Q: The target is a 3D domain-containing protein from the Patescibacteria group: MPPTPKPDWKWQVRVPITAYNSDPWQTDDTPFITASGTHVRDGIVAANFLPIGTKVRIPALFGDKEFVVEDRMNARYAQAMDIWMEDRQAARQFGRKHALVEVY

The starting minibinder is: QLMKKMMKLQEEEMEMSAFYAEAADEIAKEQGLSKKEKQEVLNMMLAGMNEAYGKEFAELLAAQ

Predicted structure:
Amino acid sequence: MPPTPKPDWKWQVRVPITAYNSDPWQTDDTPFITASGTHVRDGIVAANFLPIGTKVRIPALFGDKEFVVEDRMNARYAQAMDIWMEDRQAARQFGRKHALVEVY
Amino acid sequence: QLMKKMMKLQEEEMEMSAFYAEAADEIAKEQGLSKKEKQEVLNMMLAGMNEAYGKEFAELLAAQ
């Protein structure tokens, strides 16, 4: 692999991070469709303070794992991030943590 | 009534814009960002905010 041509991230911010899971039994909403119109999947986060498509990492919690902002939170959550997790138990056990988010 | 709900939502959006301006300034100070870089951070935050509040306005109008 050739060397990375530049710093990995543009800026970073410490924000509260939570996790959520889609409810498969809600048929009158679109629980599996993100605000961007994509299907939820591993590696998606919800946030309001970043454009859809923004790539982020949370090194203290997830190392080099790359997340993409593809969903929104309630508009009142100005600087917060919600990680989609397929495993409902993992989402419930995640709690609320403050961590540094690298914005790419 | 629709007008009152729209005015409240717009007020919230204005307050959030001020919050983001302060947040971008703090980020720029802490990380030594240039004036151009600070503007880019603010622009990213405002773009995200505008999309989130645009959804709120659309939902409010659809509920009539």
């Amino acid at each position: 692999m050739p060397p990375t041509p530049k710093p990995d991230w543009k800026w970073q911010v410490r924000v509260p991070i939570t996790a959520y899971n889609s409810d498969p039994w809600q048929t009158d909403d679109t629980p599996f469709i993100t605000a961007s119109g994509t299907h939820v999947r591993d590696g998606i986060v919800a946030a309001n303070f970043l454009p859809i498509g923004t790539k982020v990492r949370i090194p203290a919690l997830f190392g080099d794992k790359e997340f993409v902002v593809e969903d929104r939170m309630n508009a009142r959550y100005a600087q917060a991030m919600d990680i989609w997790m397929e495993d409902r138990q993992a989402a419930r056990q995640f709690g609320r943590k403050h961590a540094l988010v690298e914005v790419y | 009534q629709l007008m009152k709900k729209m005015m409240k939502l717009q007020e919230e959006e204005m307050e959030m814009s001020a919050f983001y301006a302060e947040a971008a300034d703090e980020i720029a100070k802490e990380q030594g960002l240039s004036k151009k870089e600070k503007q880019e951070v603010l622009n990213m935050m405002l773009a995200g905010m505008n999309e989130a509040y645009g959804k709120e306005f659309a939902e409010l109008l659809a509920a009539q």

A: Every structure and binding outcome here is a computer prediction, not a measurement.

Q: Is the V41P/K55I design a poorer binder than the starting one?

A: No, it is predicted to be equivalent, so the starting design remains the incumbent. In the binder's second helix, proline at 41 rests on target Trp11 just as valine does, and neither lysine nor isoleucine at 55 keeps steady contact. Binder Glu40 gains packing against target Lys10, with no evident net benefit.

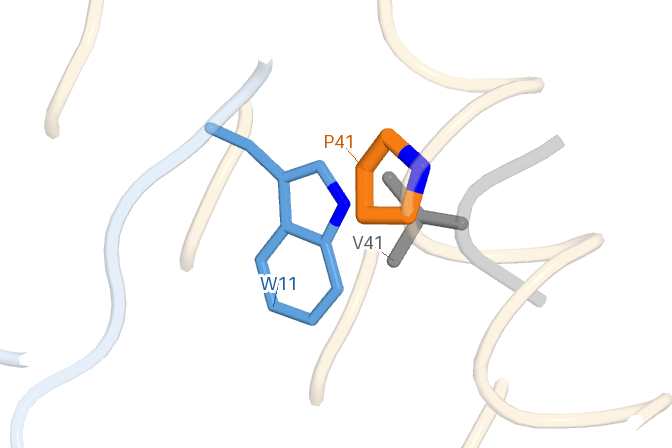
V41P beside target Trp11, with the old side chain in gray, the new one in orange and the target in blue. In every panel, a dashed line is a polar contact in that particular model; the description keeps to bonds found in a majority of the models.

Q: Does Q31Y/A52L give better affinity than the incumbent has?

A: No, predicted affinity is far poorer. In the incumbent, first-helix Gln31 hydrogen-bonds to the backbone of target Gln12, and second-helix Ala52 sits against target Asn48. The new design cannot be placed reliably. Both swaps add bulk, so crowding at either site is plausible.

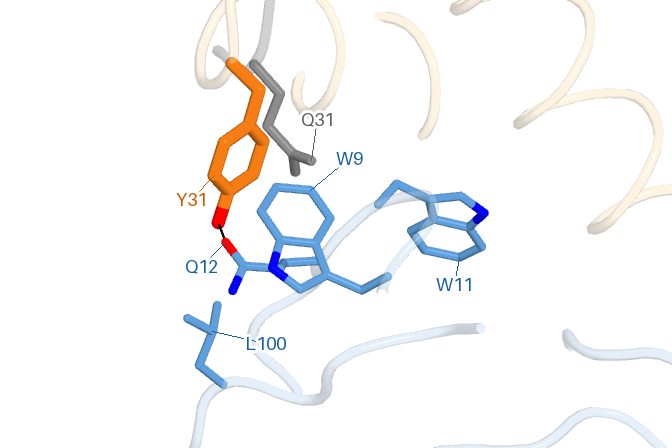
Q31Y with target Trp9, Trp11, Gln12 and Leu100.

Q: Could Q31T/M49Q boost binding?

A: No, it is expected to reduce binding greatly, and no dependable bound arrangement emerges. Threonine may be too short for Gln31's hydrogen bond to target Gln12. Binder Met49 bonds to target Asn48 backbone to backbone, which glutamine could also do, so any harm there would presumably be indirect.

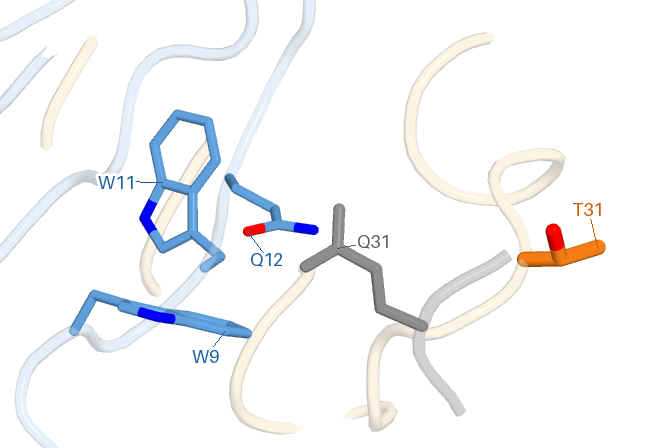
Q31T laid onto the incumbent's pose, near target Trp9, Trp11 and Gln12.

Q: Is Y20W/M44W/M45F predicted to be the better binder?

A: No, it is predicted to be far worse, with its placement uncertain. The incumbent's Tyr20 lies against target Phe49 and Ala78, hydrogen-bonding to the latter's backbone. Its Met44 covers target Trp11, Pro51 and Val103, and its Met45 meets Trp11 and Phe49. Bigger, stiffer rings may fit this hydrophobic surface poorly, though no single swap can be blamed.

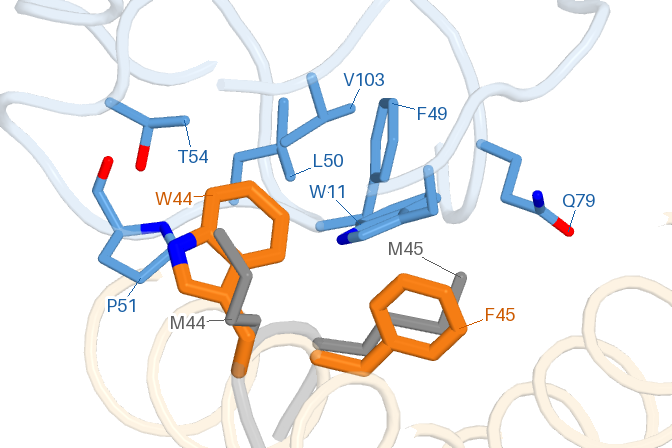
M44W and M45F laid onto the incumbent's pose, with target residues including Trp11, Phe49, Pro51 and Val103.

Q: Would replacing the incumbent with M16I/E51K improve our hit?

A: No, it is a predicted setback, with no clear binding position. Binder Met16 leans on target Arg76 and Ala78, while Glu51 forms a salt bridge with target Arg72. Lysine would put like charges together there, a possible cause that cannot be separated from M16I.

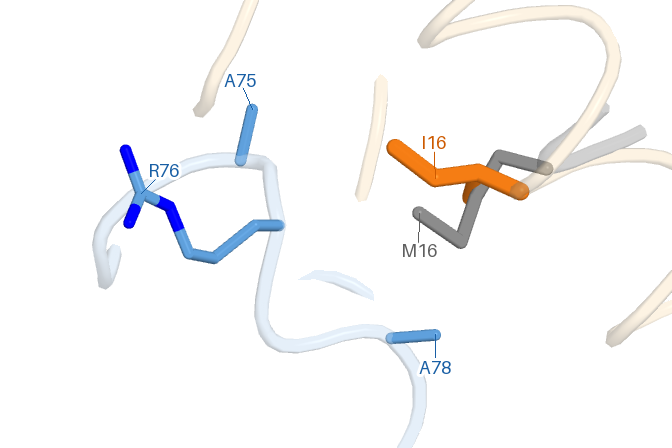
M16I laid onto the incumbent's pose, beside target Ala75, Arg76 and Ala78.

Q: Is E51Y/Y53F a poorer binder than the incumbent?

A: Yes, it is modelled as poorer, and its own contacts are uncertain. Tyrosine at 51 lacks the charge for the salt bridge to target Arg72, and binder Tyr53, which touches target Ala75, loses its hydroxyl. Both designs that remove Glu51 fall back, suggesting its charge is useful.

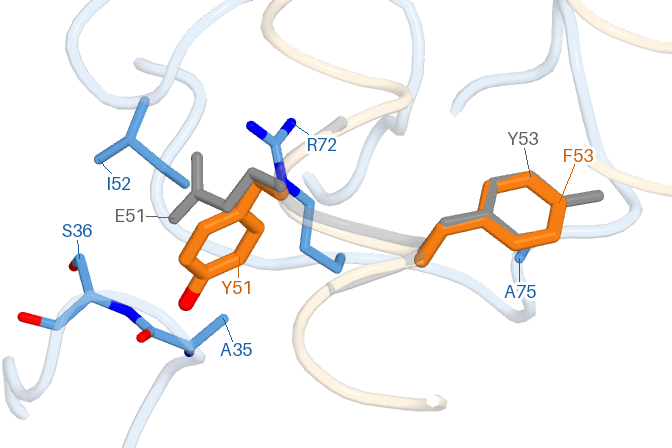
E51Y and Y53F laid onto the incumbent's pose, with target residues including Ile52, Arg72 and Ala75.

Q: Does A47K give the binder better affinity?

A: Yes, predicted affinity is better, and this becomes the incumbent. Ala47 in the binder's second helix only grazes target Pro51, whereas lysine packs against it, probably because its long hydrocarbon stem can reach the ring. Binder Lys55 also gains contact with target Ala35.

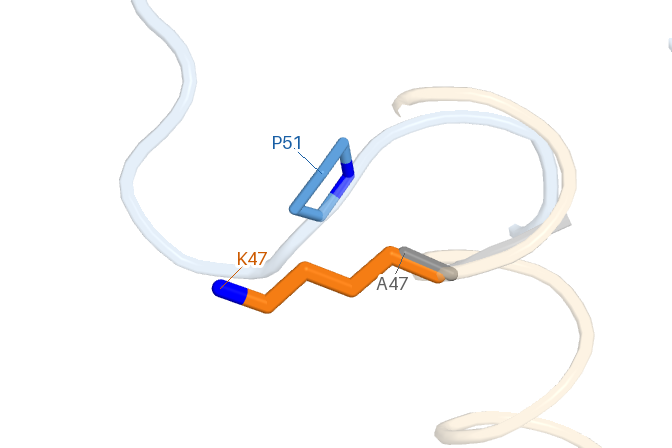
A47K beside target Pro51.

Q: Could Y20F/E56V strengthen binding?

A: No, it is expected to weaken binding sharply. Binder Phe20 still contacts target Phe49 and Ala78, but has no hydroxyl to bond with the Ala78 backbone. Binder Glu56 lies against target Ala75, which valine scarcely reaches. Either loss could contribute.

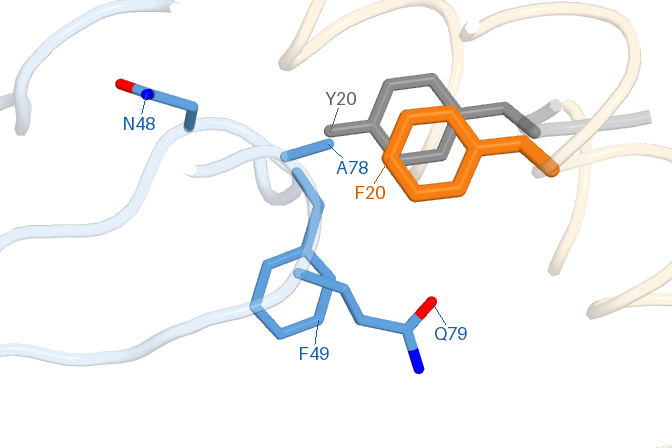
Y20F with target Asn48, Phe49, Ala78 and Gln79.

Q: Is the V41L design predicted to bind better?

A: No, far worse. Binder Val41 sits against target Trp11, and with leucine the binder has no convincing placement. Since this swap comes alone and keeps the site hydrophobic, the likely problem is too little room for a longer side chain.

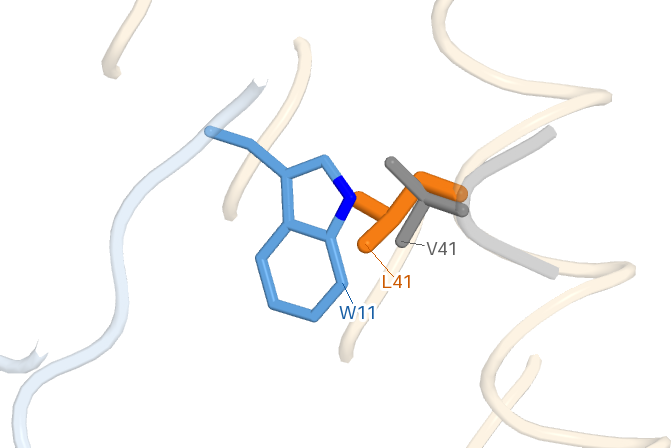
V41L beside target Trp11.

Q: Would moving to F19H/V41A improve our hit?

A: Yes, it is a predicted improvement, and both swaps carry forward. In the first helix, His19 keeps phenylalanine's packing on target Ala78 and Gln79 and adds a hydrogen bond to Gln79. The smaller Ala41 still touches target Trp11. Binder Met45 regains contact with target Phe49, while Tyr20 loses its bond to target Ala78. Either swap might supply the gain.

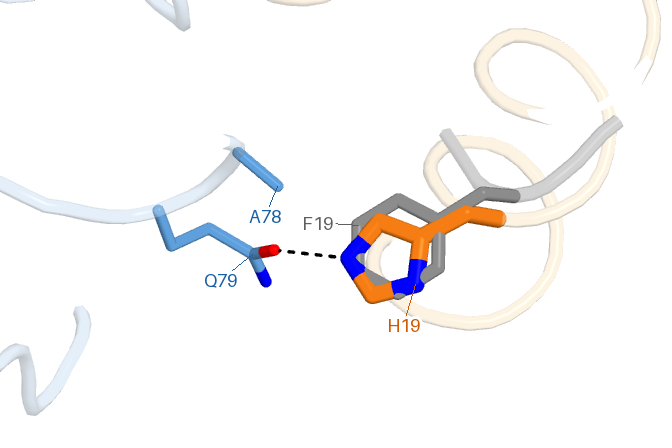
F19H with target Ala78 and Gln79.

Q: Is K47R/M49R/E56K a poorer binder than the incumbent?

A: Yes, far poorer in the prediction. Arg47 keeps the contact with target Pro51, but Arg49 loses the backbone bond to target Asn48, and Lys56 gives up glutamate's packing and hydrogen bond at target Ala75. Binder Met16, Ala52 and Tyr53 lose contact with target Arg76, Asn48 and Ala75 respectively, though Tyr20's bond returns. Added positive charge may be unwelcome near the target's arginines.

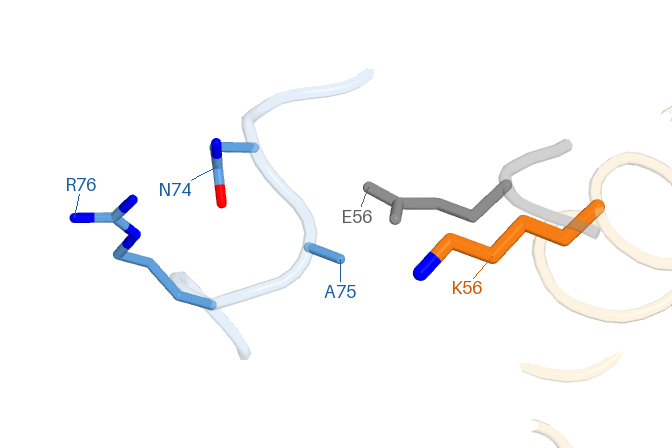
E56K with target Asn74, Ala75 and Arg76.

Q: Does M44E/E56N improve affinity?

A: No, computed affinity is much poorer, and the bound arrangement is unresolved. Replacing binder Met44 with glutamate would press a charge against target Trp11, Pro51 and Val103, which is probably costly. Asparagine at 56 may also fall short of the target Ala75 backbone that glutamate reaches.

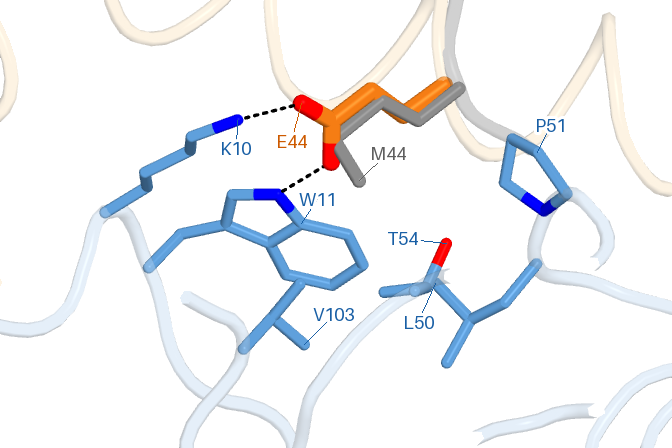
M44E with target residues including Trp11, Pro51 and Val103.

Q: Could M16V/A23L/K55L boost binding?

A: Yes, a boost is predicted, making this the incumbent. Binder Ala23 hardly reaches target Gln79, but leucine packs against both it and Val13, plausibly filling spare space. Leu55 contacts target Arg72 where lysine meets Ala35, and Val16 keeps target Ala78 but lets go of Arg76. Binder Tyr20 recovers its hydrogen bond, while His19 and Glu51 lose packing on target Ala78 and Pro51 respectively. The credit belongs to the swaps as a set.

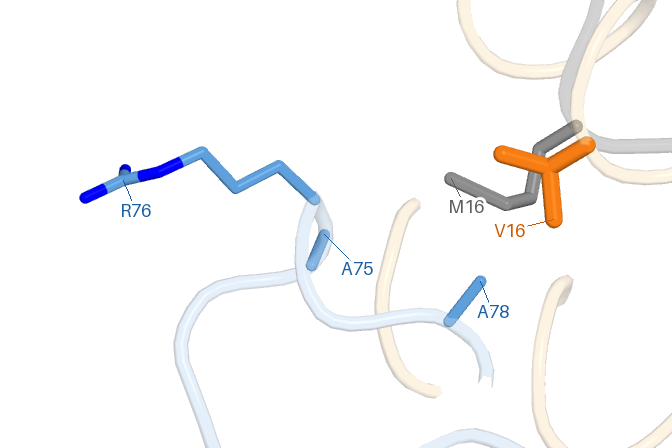
M16V with target Ala75, Arg76 and Ala78.

Q: Is L33I predicted to be the better binder here?

A: No, it is predicted to be worse. In the binder's loop, both leucine and isoleucine only brush target Lys10 and Trp11. However, binder Ile27 loses contact with target Val13, so branching nearer the backbone may shift the neighboring helix.

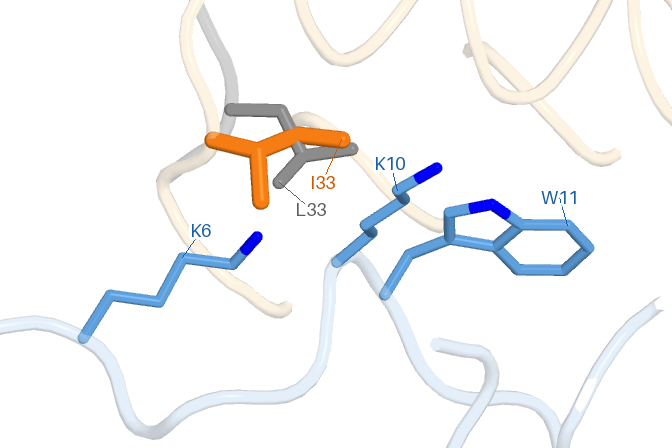
L33I with target Lys6, Lys10 and Trp11.

Q: Would adopting Q31Y/A41L/G48E improve our hit?

A: No, it is a large predicted setback, without a trustworthy placement. Tyrosine again displaces the glutamine bonded to target Gln12, and leucine again adds bulk at target Trp11. Binder Gly48 skims target Asn48, Phe49, Leu50, Pro51 and Arg72, where glutamate may not fit. Any of these could be responsible.

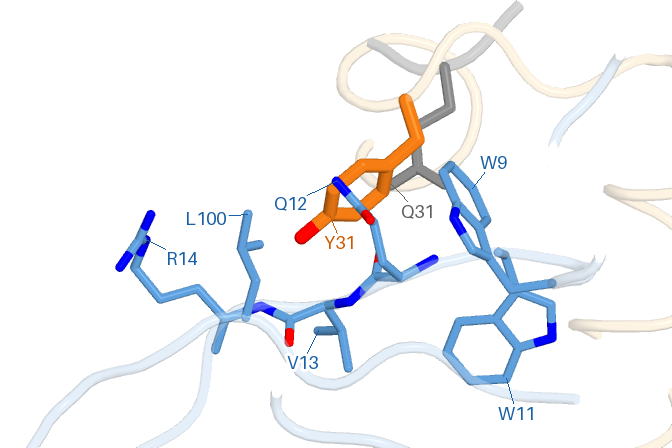
Q31Y laid onto the incumbent's pose, with target residues including Trp11, Gln12 and Val13.

Q: Is H19F/Q31N a poorer binder than the incumbent?

A: No, it is modelled as equivalent, and the incumbent stays. Asn31 preserves the bond to the target Gln12 backbone and touches Trp11. Phe19 trades the hydrogen bond to target Gln79 for packing on Ala78 and Gln79. Binder Leu33 and Glu51 gain packing, Val16 and Leu23 lose some, and Glu40 loses a salt bridge to target Lys10. The changes appear to cancel.

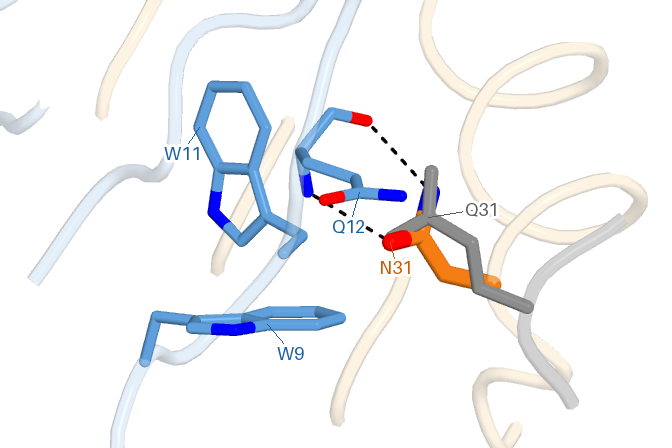
Q31N with target Trp9, Trp11 and Gln12.

Q: Does N50E/F57R give better affinity?

A: Yes, predicted affinity is better, and both swaps are kept. Neither second-helix position touches the target steadily before or after, so the contacts do not explain the gain.

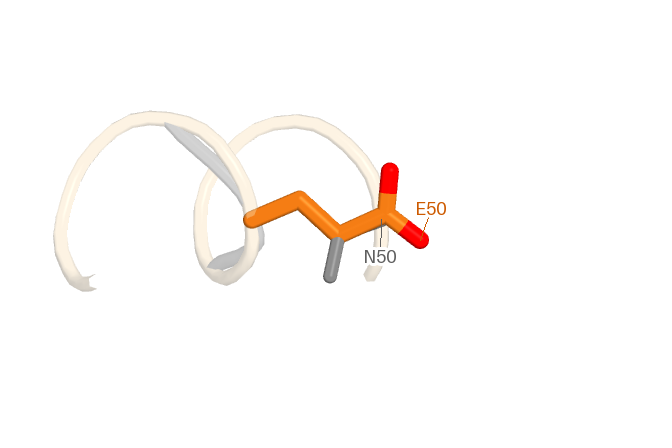
N50E, with no target residue close enough to be drawn.

Q: Could Q31N/E50K/G54A strengthen binding?

A: No, binding is expected to stay level, so the incumbent stands. Asn31 keeps glutamine's packing and hydrogen bond at target Gln12 and adds Trp11, while positions 50 and 54 still make no lasting contact. Binder Met44 and Leu55 pick up target Thr54 and Ala35 respectively, but binder Val16 loses its packing, and His19 and Tyr20 their hydrogen bonds.

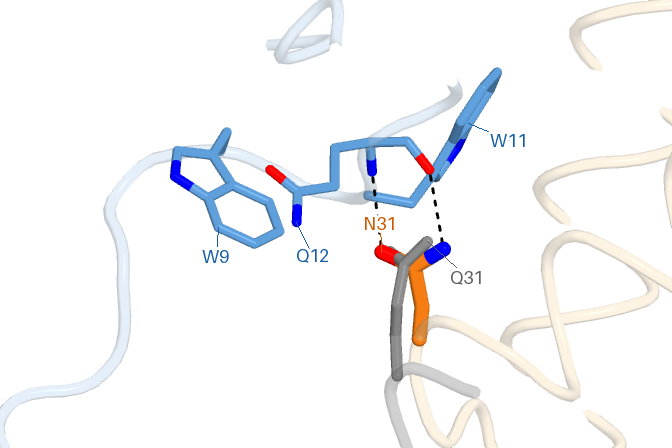
Q31N beside target Trp9, Trp11 and Gln12.

Q: Which design is best overall?

A: The one carrying M16V/F19H/A23L/V41A/A47K/N50E/K55L/F57R, which has a confidently modelled interface and is predicted to bind far better than the start: QLMKKMMKLQEEEMEVSAHYAELADEIAKEQGLSKKEKQEALNMMLKGMEEAYGLERAELLAAQ

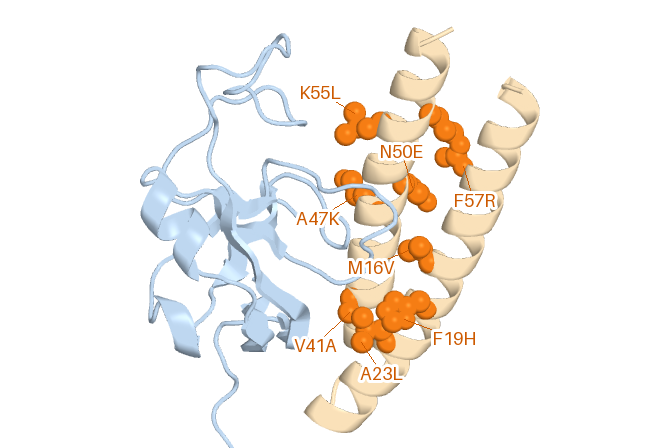
The final complex, with the target pale blue, the binder pale orange and side chains that differ from the start as orange spheres.

Q: What does this target want from a binder?

A: The predictions favor hydrophobic cover for target Trp11, Val13, Phe49, Pro51 and Val103, supplied by binder Tyr20, Leu23, Ile27, Met44 and Met45. Single swaps give the clearest lessons: keep binder position 41 compact, give 47 a long side chain such as lysine to reach target Pro51, and prefer leucine to isoleucine at 33.

Around that patch, they favor an amide at 31 for the target Gln12 backbone, and glutamates at 40, 51 and 56 for target Lys10, Arg72 and the Ala75 backbone. Binder Met49 and Ala52 hold target Asn48, while position 19 appears to accept histidine or phenylalanine.

They disfavor leucine at 41 and, less certainly because those swaps come in groups, extra bulk at 48 or 52, aromatic rings at 31, 44 or 45, a negative charge at 44, and positive charges at 49, 51 or 56.